Mutating a nanobody against a Robiginitomaculum TNase-like protein

The target was the TNase-like domain-containing protein from Robiginitomaculum sp., possibly a single domain of it.

Target sequence: MAEVLRVVDGDTVAVRALIWPGHRVEVKVRLAGVNTPELFRPSCDQERALAHTAADFVQAHIGAEVELENVRFGKYAGRVVANIRTASGESLGDLLLSAGLAHKQNDRSGWCALVN

Starting nanobody, numbered sequentially rather than by an antibody scheme: QVQLVESGGGLAKPGGSLRLSCVATGTVYYITIMGWYRQAPGKDRELVAEINDDGETDYADSVKGRFTISRDDAKNAVYLQMSDLKSEDTAVYYCNIHGWELRGGRWRLAEYWGQGTRVTVSS

A model of the two together, with the target as the first chain:
């Protein structure tokens, strides 16, 4: 179990976890396998608005403690990629997908109504 | 209530420099994105620069190489160093911050805008 410290955005959460035996460290967890609307570098105002909605959704559903699964270290120290399971046993990625607030990582659908 | 206090605008000559500052005051828990937008008369507001909590930056093409954004999380401040100013940079510059606040026992990610600071570049 990892303690949730703060929600960064819809696909990134800061946690305190036992990464090292006997040591708890703060790491940012990027949610594996999904993409949410971007708060940073959004393609349009609609994407930014949806990014706020996704962040609020995660904050409302993630709870105080989570289980990290399939942890992989990221490109930078202090960052990992993982699945996140809530204390009630729900996959956070699946919750976001079901709410329409994420796409699967290989889905190229955007978040903006494009005018060609 | 969160307030954004902007400073550093004013009049500059072409090729000159200005440094904009913005400080968030009030009860914000964690700031995820800080940035600067600008609006020239008769034009839509446009992104100038933004910076996330990891220090990654994004710039409008029109300002790359001339403007530098930075943030100081200890002061809840964001800065825009503007160099090689051009008449096209004349606009009202707005500070923009995204951060978590606790209101009525609920966390919400909120967006805050400054009042704007005017930058005028003319000979």
């Amino acid at each position: 179990m990892a303690e949730v410290l703060r929600v960064v955005d819809g696909d990134t959460v800061a946690v305190r976890a036992l990464i090292w035996p006997g040591h708890r460290v703060e790491v940012k967890v990027r949610l594996a396998g999904v993409n949410t609307p971007e708060l940073f570098r959004p393609s349009c105002d609609q994407e930014r608005a949806l990014a706020h909605t996704a962040a609020d959704f995660v904050q409302a559903h993630i709870g105080a403690e989570v289980e990290l699964e399939n942890v992989r270290f990221g490109k930078y120290a202090g960052r990992v990629v993982a699945n996140i399971r809530t204390a009630s046993g729900e996959s956070l990625g699946d919750l976001l997908l079901s709410a329409g607030l994420a796409h699967k990582q290989n889905d190229r659908s955007g978040w903006c109504a494009l005018v060609n | 209530q969160v307030q954004l206090v902007e400073s550093g605008g004013g009049l500059a000559k072409p090729g000159g420099s200005l440094r904009l500052s913005c400080v968030a005051t009030g009860t914000v828990y964690y700031i995820t994105i800080m940035g600067w937008y600008r609006q020239a008369p008769g034009k839509d507001r446009e992104l100038v620069a933004e910076i996330n909590d990891d220090g990654e930056t994004d710039y409008a093409d029109s300002v790359k190489g001339r403007f530098t954004i930075s943030r100081d999380d200890a002061k809840n401040a964001v800065y825009l160093q503007m160099s090689d100013l051009k008449s096209e940079d004349t606009a009202v510059y707005y500070c923009n911050i995204h951060g978590w606040e606790l209101r009525g026992g609920r966390w919400r990610l909120a967006e805050y805008w400054g009042q704007g600071t005017r930058v005028t570049v003319s000979s």

No experiments stand behind these structures or binding outcomes; all are computed predictions.

Round 1. The binder mutations were D58F and H98L. D58 in CDR2 had rested against target R41, while H98 in CDR3 had touched target L39, R48 and H52 and hydrogen-bonded to H52. When the binder carried both, its predicted affinity fell sharply, and the starting sequence remained the working design. No reliable bound arrangement emerged. A leucine side chain cannot replace histidine's hydrogen bond, and phenylalanine removed a negative charge beside an arginine, so either mutation could have been responsible.

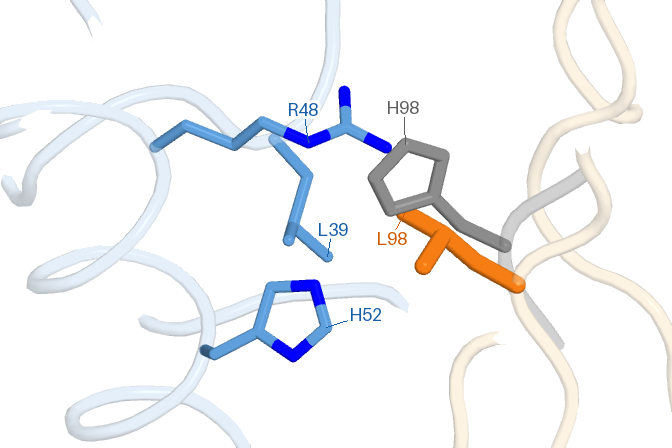
H98L is shown with the old side chain in gray, the new one in orange, and target L39, R48 and H52 in blue. Throughout, dashed lines are the polar contacts of just the one model drawn; only those that persist from model to model count as bonds in the text.

Round 2. Y29F and Y30D changed neighboring CDR1 residues. Y29 had made no consistent contact, and Y30 had leaned on R6 in a target strand. Where this pair was introduced, modelled affinity was roughly preserved, and neither mutation was kept. F29 likewise found no lasting partner, and D30 still touched R6. Attraction between aspartate and arginine may have offset the loss of the aromatic ring.

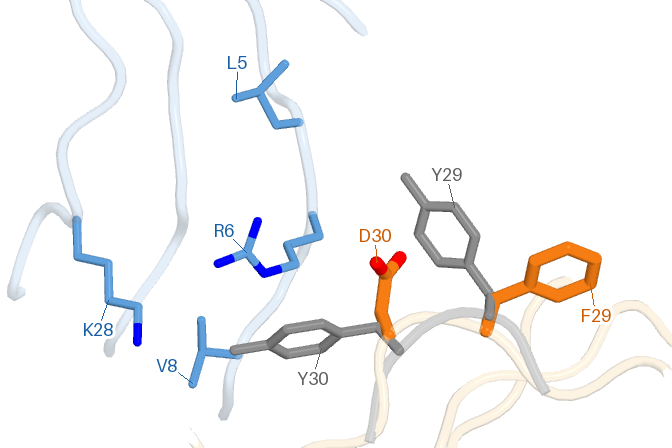
Y30D and Y29F are shown with target L5, R6, V8 and K28.

Round 3. T57V swapped a hydroxyl for a methyl on a CDR2 residue that had only grazed target F40 and R41. The mutation was worth a look because it hardly moved predicted binding, and the working design kept T57. V57 brushed F40 alone, suggesting that this position was too peripheral for a swap of similar size to matter.

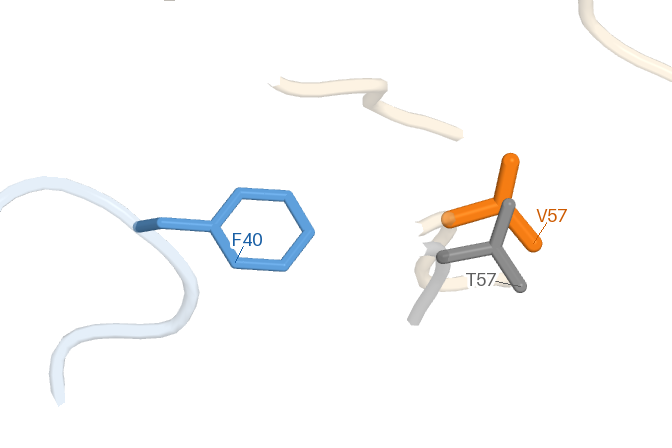
T57V is shown beside target F40.

Round 4. E56D shortened a CDR2 side chain that had lain against F40 in a target loop. Following this mutation, the binder was expected to bind about as tightly as the working design, which stayed unchanged. D56 still reached F40 and carried the same charge, so glutamate's extra methylene appeared dispensable.

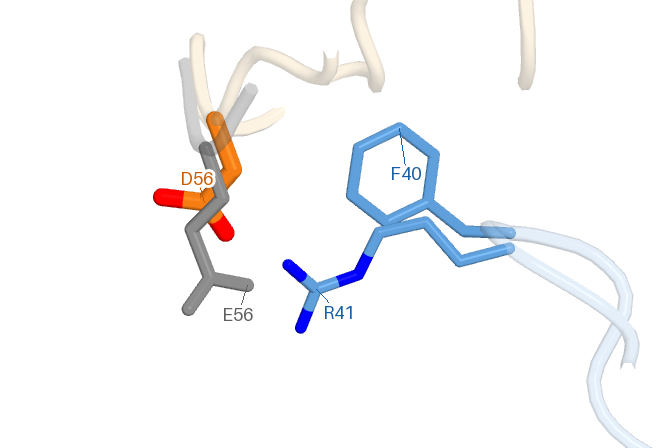
E56D is shown with target F40 and R41.

Round 5. N52K replaced another CDR2 residue that had pressed against target F40. The computed verdict was strongly unfavorable, and the mutation was dropped. The binder could no longer be placed on the target with confidence, leaving no new contacts to read. A long, charged lysine was plausibly hard to accommodate where a compact, neutral amide had met the ring.

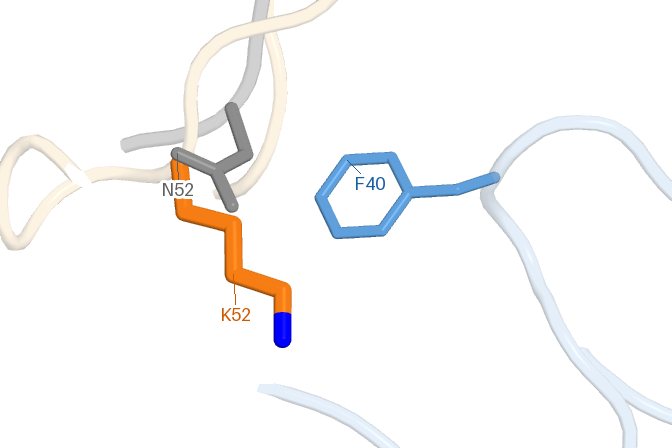
N52K is shown next to target F40.

Round 6. Y30M and N52S were made together, at binder positions that had touched target R6 and F40, respectively. With both in the binder, predicted affinity dropped far below that of the working design, and neither was retained. The complex had no dependable geometry. Trading a flat ring for a flexible chain and shortening the asparagine could each have loosened the fit, but this round could not separate them.

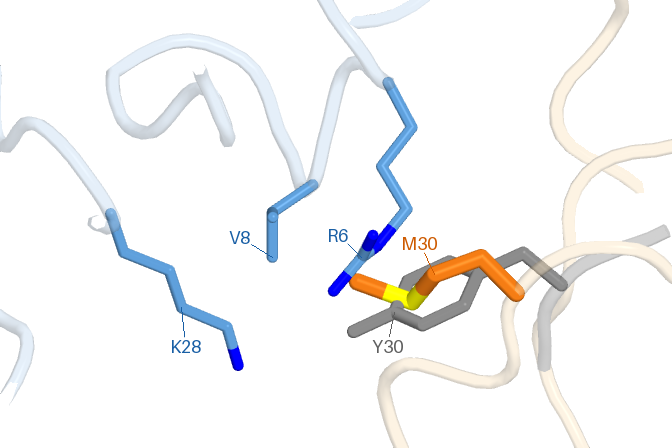
Y30M is shown with target R6, V8 and K28.

Round 7. D53N put an amide in place of the CDR2 carboxylate that had formed a salt bridge with K28 on a target strand. Where this mutation was made, modelled affinity fell, so D53 stayed. N53 only skimmed target V8 and K28. Because asparagine is nearly the same size and shape as aspartate, the missing charge was the likeliest cause.

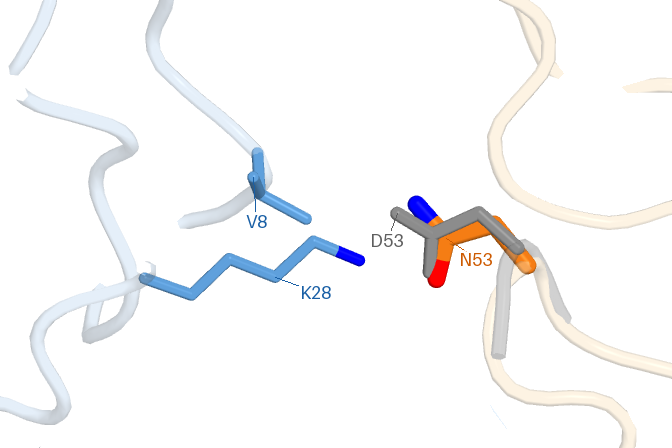
D53N is shown with target V8 and K28.

Round 8. D54R reversed the charge of the next CDR2 residue, which had made salt bridges with target K28 and R79. It merited attention because it impaired predicted binding, and it was set aside. R54 sat close to target R79, putting two positive charges together. Binder W100 gained a hydrogen bond to the backbone of target V8, but that apparently could not make up for turning attraction into repulsion.

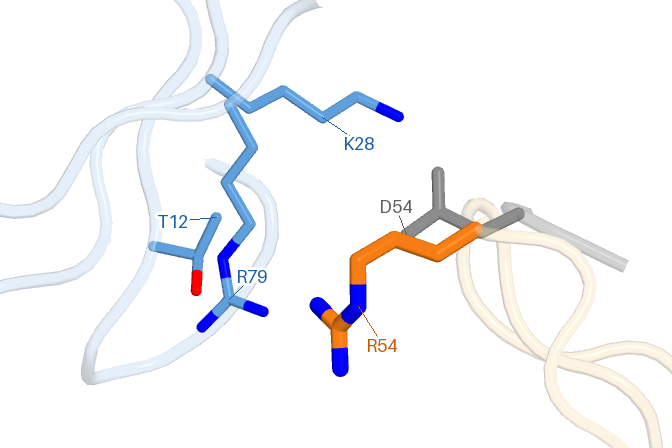
D54R is shown with target T12, K28 and R79.

Round 9. Y30F removed the hydroxyl from the CDR1 tyrosine that had rested on target R6. Following this mutation, the binder was predicted to bind more tightly, and F30 entered the working design. The ring kept its contact with R6 and added one with target V8. A less polar ring probably suited the surface formed by the valine and the arginine's hydrocarbon stem.

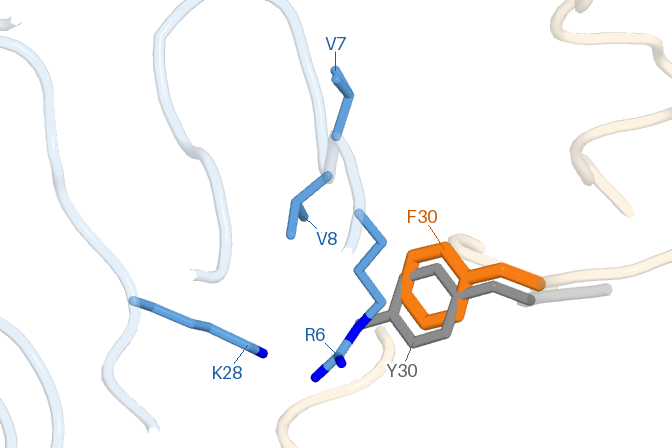
Y30F is shown with target R6, V7, V8 and K28.

Round 10. D53E and L109I came as a pair. Binder D53 had been bridged to target K28. L109 in CDR3 had touched target L39 and H52, with its backbone hydrogen-bonded to the helix residues H52 and D56. The predicted effect was heavily unfavorable, and both were discarded. E53 formed salt bridges with both R6 and K28. I109 touched H52 and A55 and kept the bond to D56, but lost L39 and the bond to H52. Binder D58 also lost a contact it had by then acquired with target F40. The extra salt bridge did not rescue the pair.

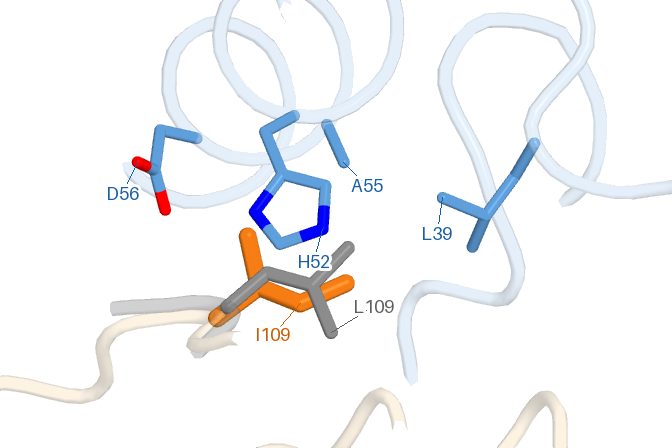
L109I is shown with target L39, H52, A55 and D56.

Round 11. D58Y placed an aromatic ring at a CDR2 position that had contacted target F40 and R41. When the binder carried it, computed affinity declined, and D58 was retained. Y58 touched R41 but not F40, although binder L109 picked up target A55. A small acid seemed to suit this spot beside an arginine better than a bulky neutral ring, which was also compatible with round 1.

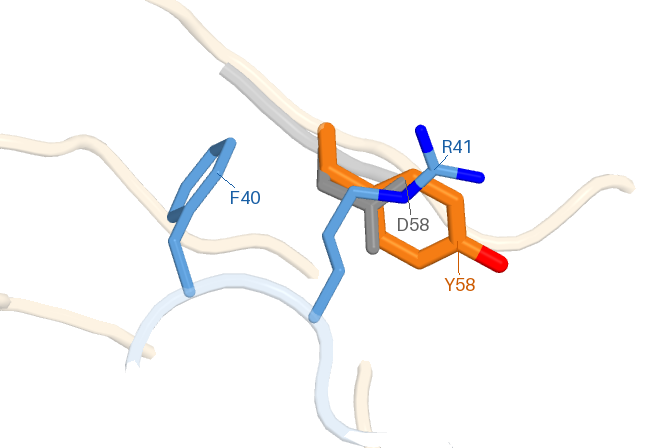
D58Y is shown with target F40 and R41.

Round 12. L109I was made alone, at the leucine that had lain against target L39 and H52 and bonded through its backbone to H52 and D56. Where isoleucine stood in, predicted affinity dropped, and the working design kept leucine. As in round 10, I109 gained A55 but gave up L39 and the hydrogen bond to H52. Branching closer to the backbone probably changed how CDR3 sat on the helix. The loss was smaller than for the pair, suggesting that D53E had added a cost there.

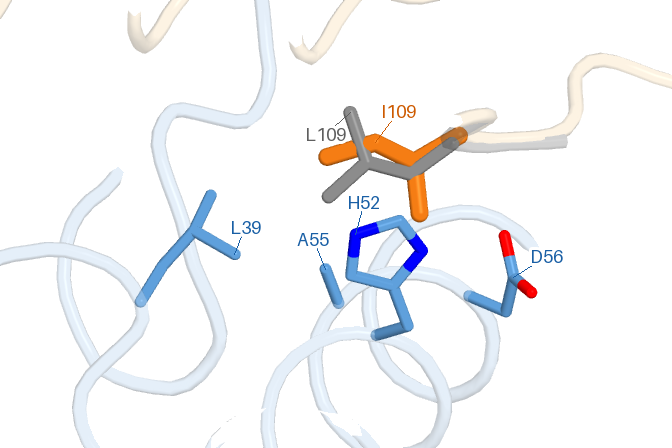
L109I is shown beside target L39, H52, A55 and D56.

Round 13. T32P altered a CDR1 residue that had made only glancing contact with target V8 and L39. It deserved a look because it improved modelled binding, and it joined F30 in the working design. P32 settled against L39, while binder H98 lost its own contact with that residue. Proline's nonpolar ring likely matched the leucine better than threonine had, and its restricted backbone may have steadied the loop.

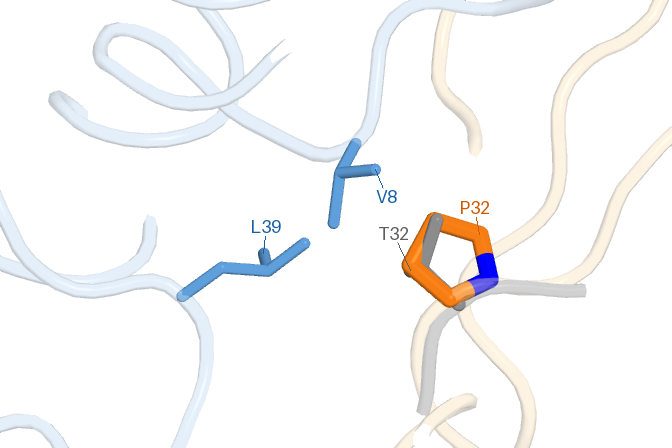
T32P is shown with target V8 and L39.

Round 14. I33S put a small polar side chain where a CDR1 isoleucine had covered target L39 and F40. Following this mutation, the binder was expected to bind less tightly, so I33 remained. S33 scarcely reached either residue, and binder D58 came away from F40. Binder P32, E50 and H98 gained contacts with target V8, R41 and L39, respectively, but these apparently did not replace isoleucine's hydrophobic bulk.

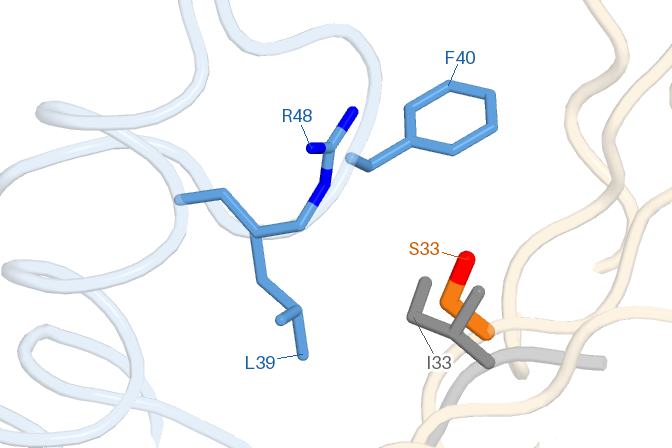
I33S is shown with target L39, F40 and R48.

Round 15. A110G removed the methyl group from a CDR3 residue that had just brushed target H52. The predicted verdict was essentially no effect, and the working design was left alone. G110 made the same faint contact, so the methyl seemed to contribute little.

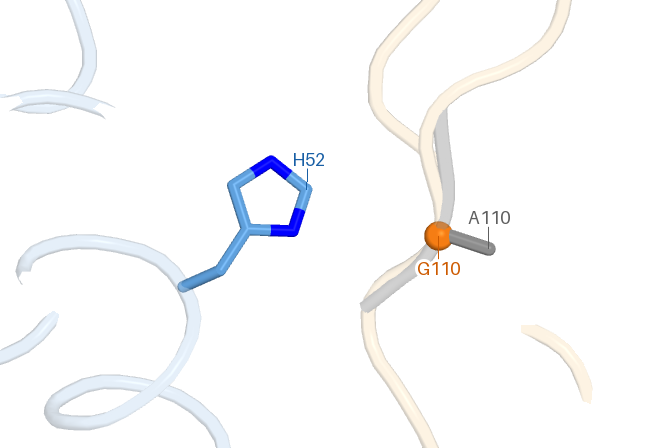
A110G is shown beside target H52.

Round 16. N52S, this time alone, shortened the CDR2 asparagine that had sat against target F40. With serine in the binder, predicted affinity fell, and the mutation was not kept. S52 hardly touched the ring. Together with the lysine in round 5, this suggested a need for a neutral side chain of intermediate length. It did not settle round 6, since the working design had changed in between.

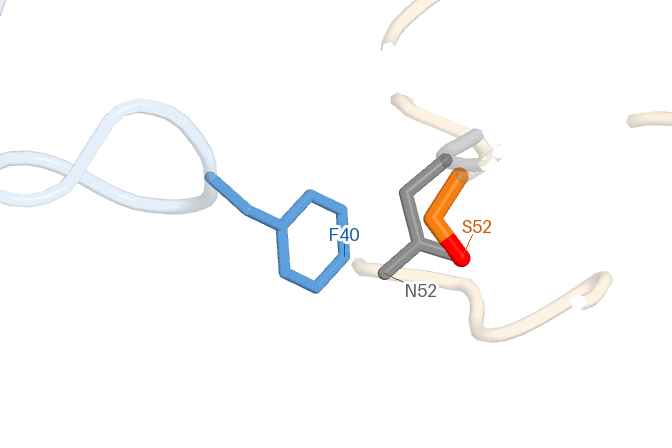
N52S is shown next to target F40.

Round 17. P32D and E56I changed binder residues that had contacted target L39 and F40, respectively. Where both were made, modelled affinity dropped steeply, and the working design stood. No trustworthy binding geometry was found. Aspartate may have been a poor neighbor for L39, or position 56 may have needed the acidic character that E56D had preserved, but neither mutation was isolated.

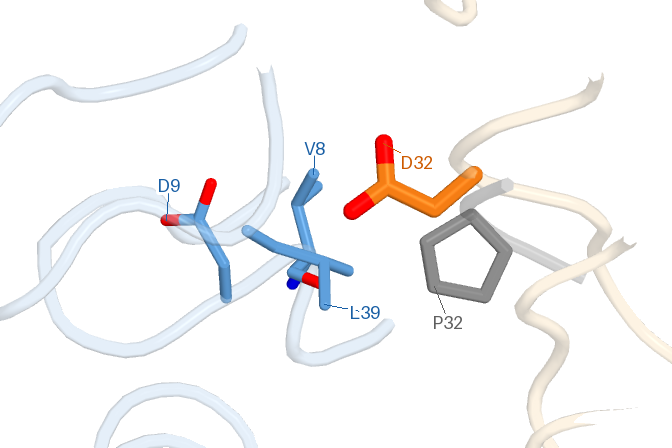
P32D is shown with target V8, D9 and L39.

Round 18. F30V substituted a small branched side chain for the CDR1 ring that had spanned target R6 and V8. It was worth noting because it severely impaired predicted binding, and F30 stayed. V30 touched R6 but not V8. That alone did not explain so large a drop, since tyrosine and aspartate had also lacked the V8 contact. Possibly valine suffered from offering R6 neither a broad ring nor an opposite charge.

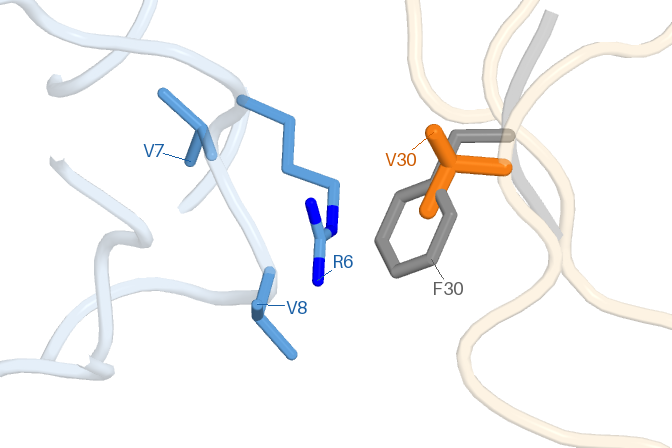
F30V is shown with target R6, V7 and V8.

Round 19. W107P and A110G were combined in CDR3, where W107 had rested on Q59 in a target helix and A110 had grazed target H52. Following these mutations, the binder was predicted to bind more tightly, and both entered the working design. P107 still touched Q59, and G110 still grazed H52. Elsewhere, binder P32 gained contact with target V8, and binder W100 gained a hydrogen bond to the V8 backbone. Because A110G alone had been neutral in round 15, W107P was the likelier driver, perhaps by reshaping the loop, though it may have needed the glycine's flexibility.

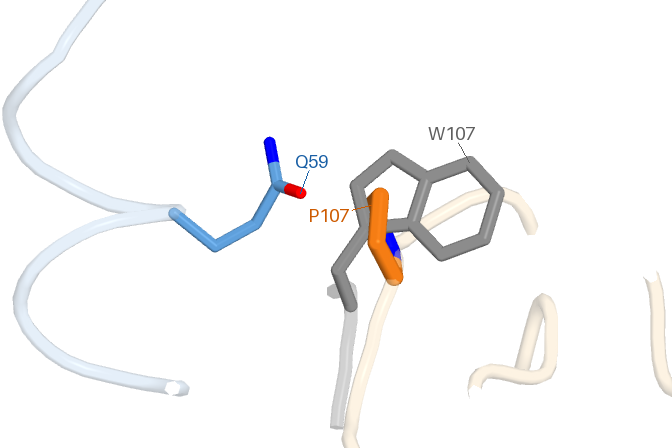
W107P is shown beside target Q59.

The best design overall came from round 19 and carried Y30F, T32P, W107P and A110G. It was predicted to bind far better than the starting nanobody, and its interface was modelled with confidence.

Final sequence: QVQLVESGGGLAKPGGSLRLSCVATGTVYFIPIMGWYRQAPGKDRELVAEINDDGETDYADSVKGRFTISRDDAKNAVYLQMSDLKSEDTAVYYCNIHGWELRGGRPRLGEYWGQGTRVTVSS

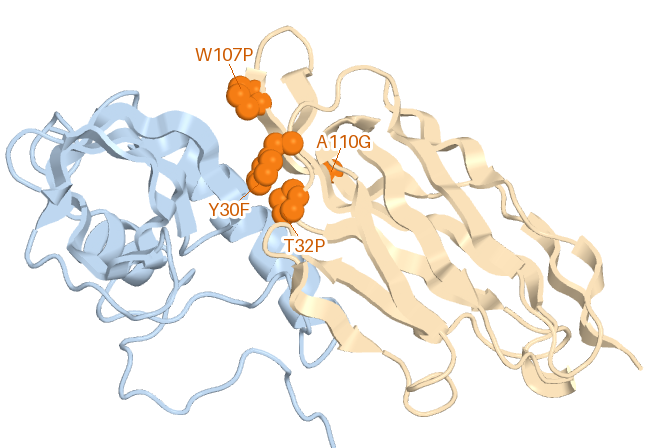
The whole final complex is shown with the target in pale blue, the binder in pale orange, and the side chains that differ from the start as orange spheres.

The predictions favored close nonpolar cover over target V8, L39 and F40. CDR1 supplied it with phenylalanine at 30 across R6 and V8, proline at 32 against V8 and L39, and isoleucine at 33 over L39 and F40. In CDR2, they favored asparagine at 52 against F40 and aspartates facing the target's basic residues: D53 toward K28, D54 toward K28 and R79, and D58 beside R41. Either acid served at 56. Binder E50, which was never varied, touched F40, hydrogen-bonded to the R41 backbone and formed a salt bridge with R48.

In CDR3, the predictions preferred leucine at 109, reaching target L39 while its backbone bonded to H52 and D56, and proline at 107 against Q59, accompanied by glycine at 110. Binder H98 hydrogen-bonded to target R48 and H52, and binder W100 bonded to the backbone of target V7 and V8 while touching A55 and Q59. Both looked central, although neither was mutated on its own.

Conservative mutations at binder positions 29, 57 and 110 appeared to be tolerated. What the predictions disfavored was neutralizing or reversing the acids facing target K28 and R79, shrinking to valine at 30 or serine at 33 or 52, and introducing lysine at 52, tyrosine at 58 or isoleucine at 109.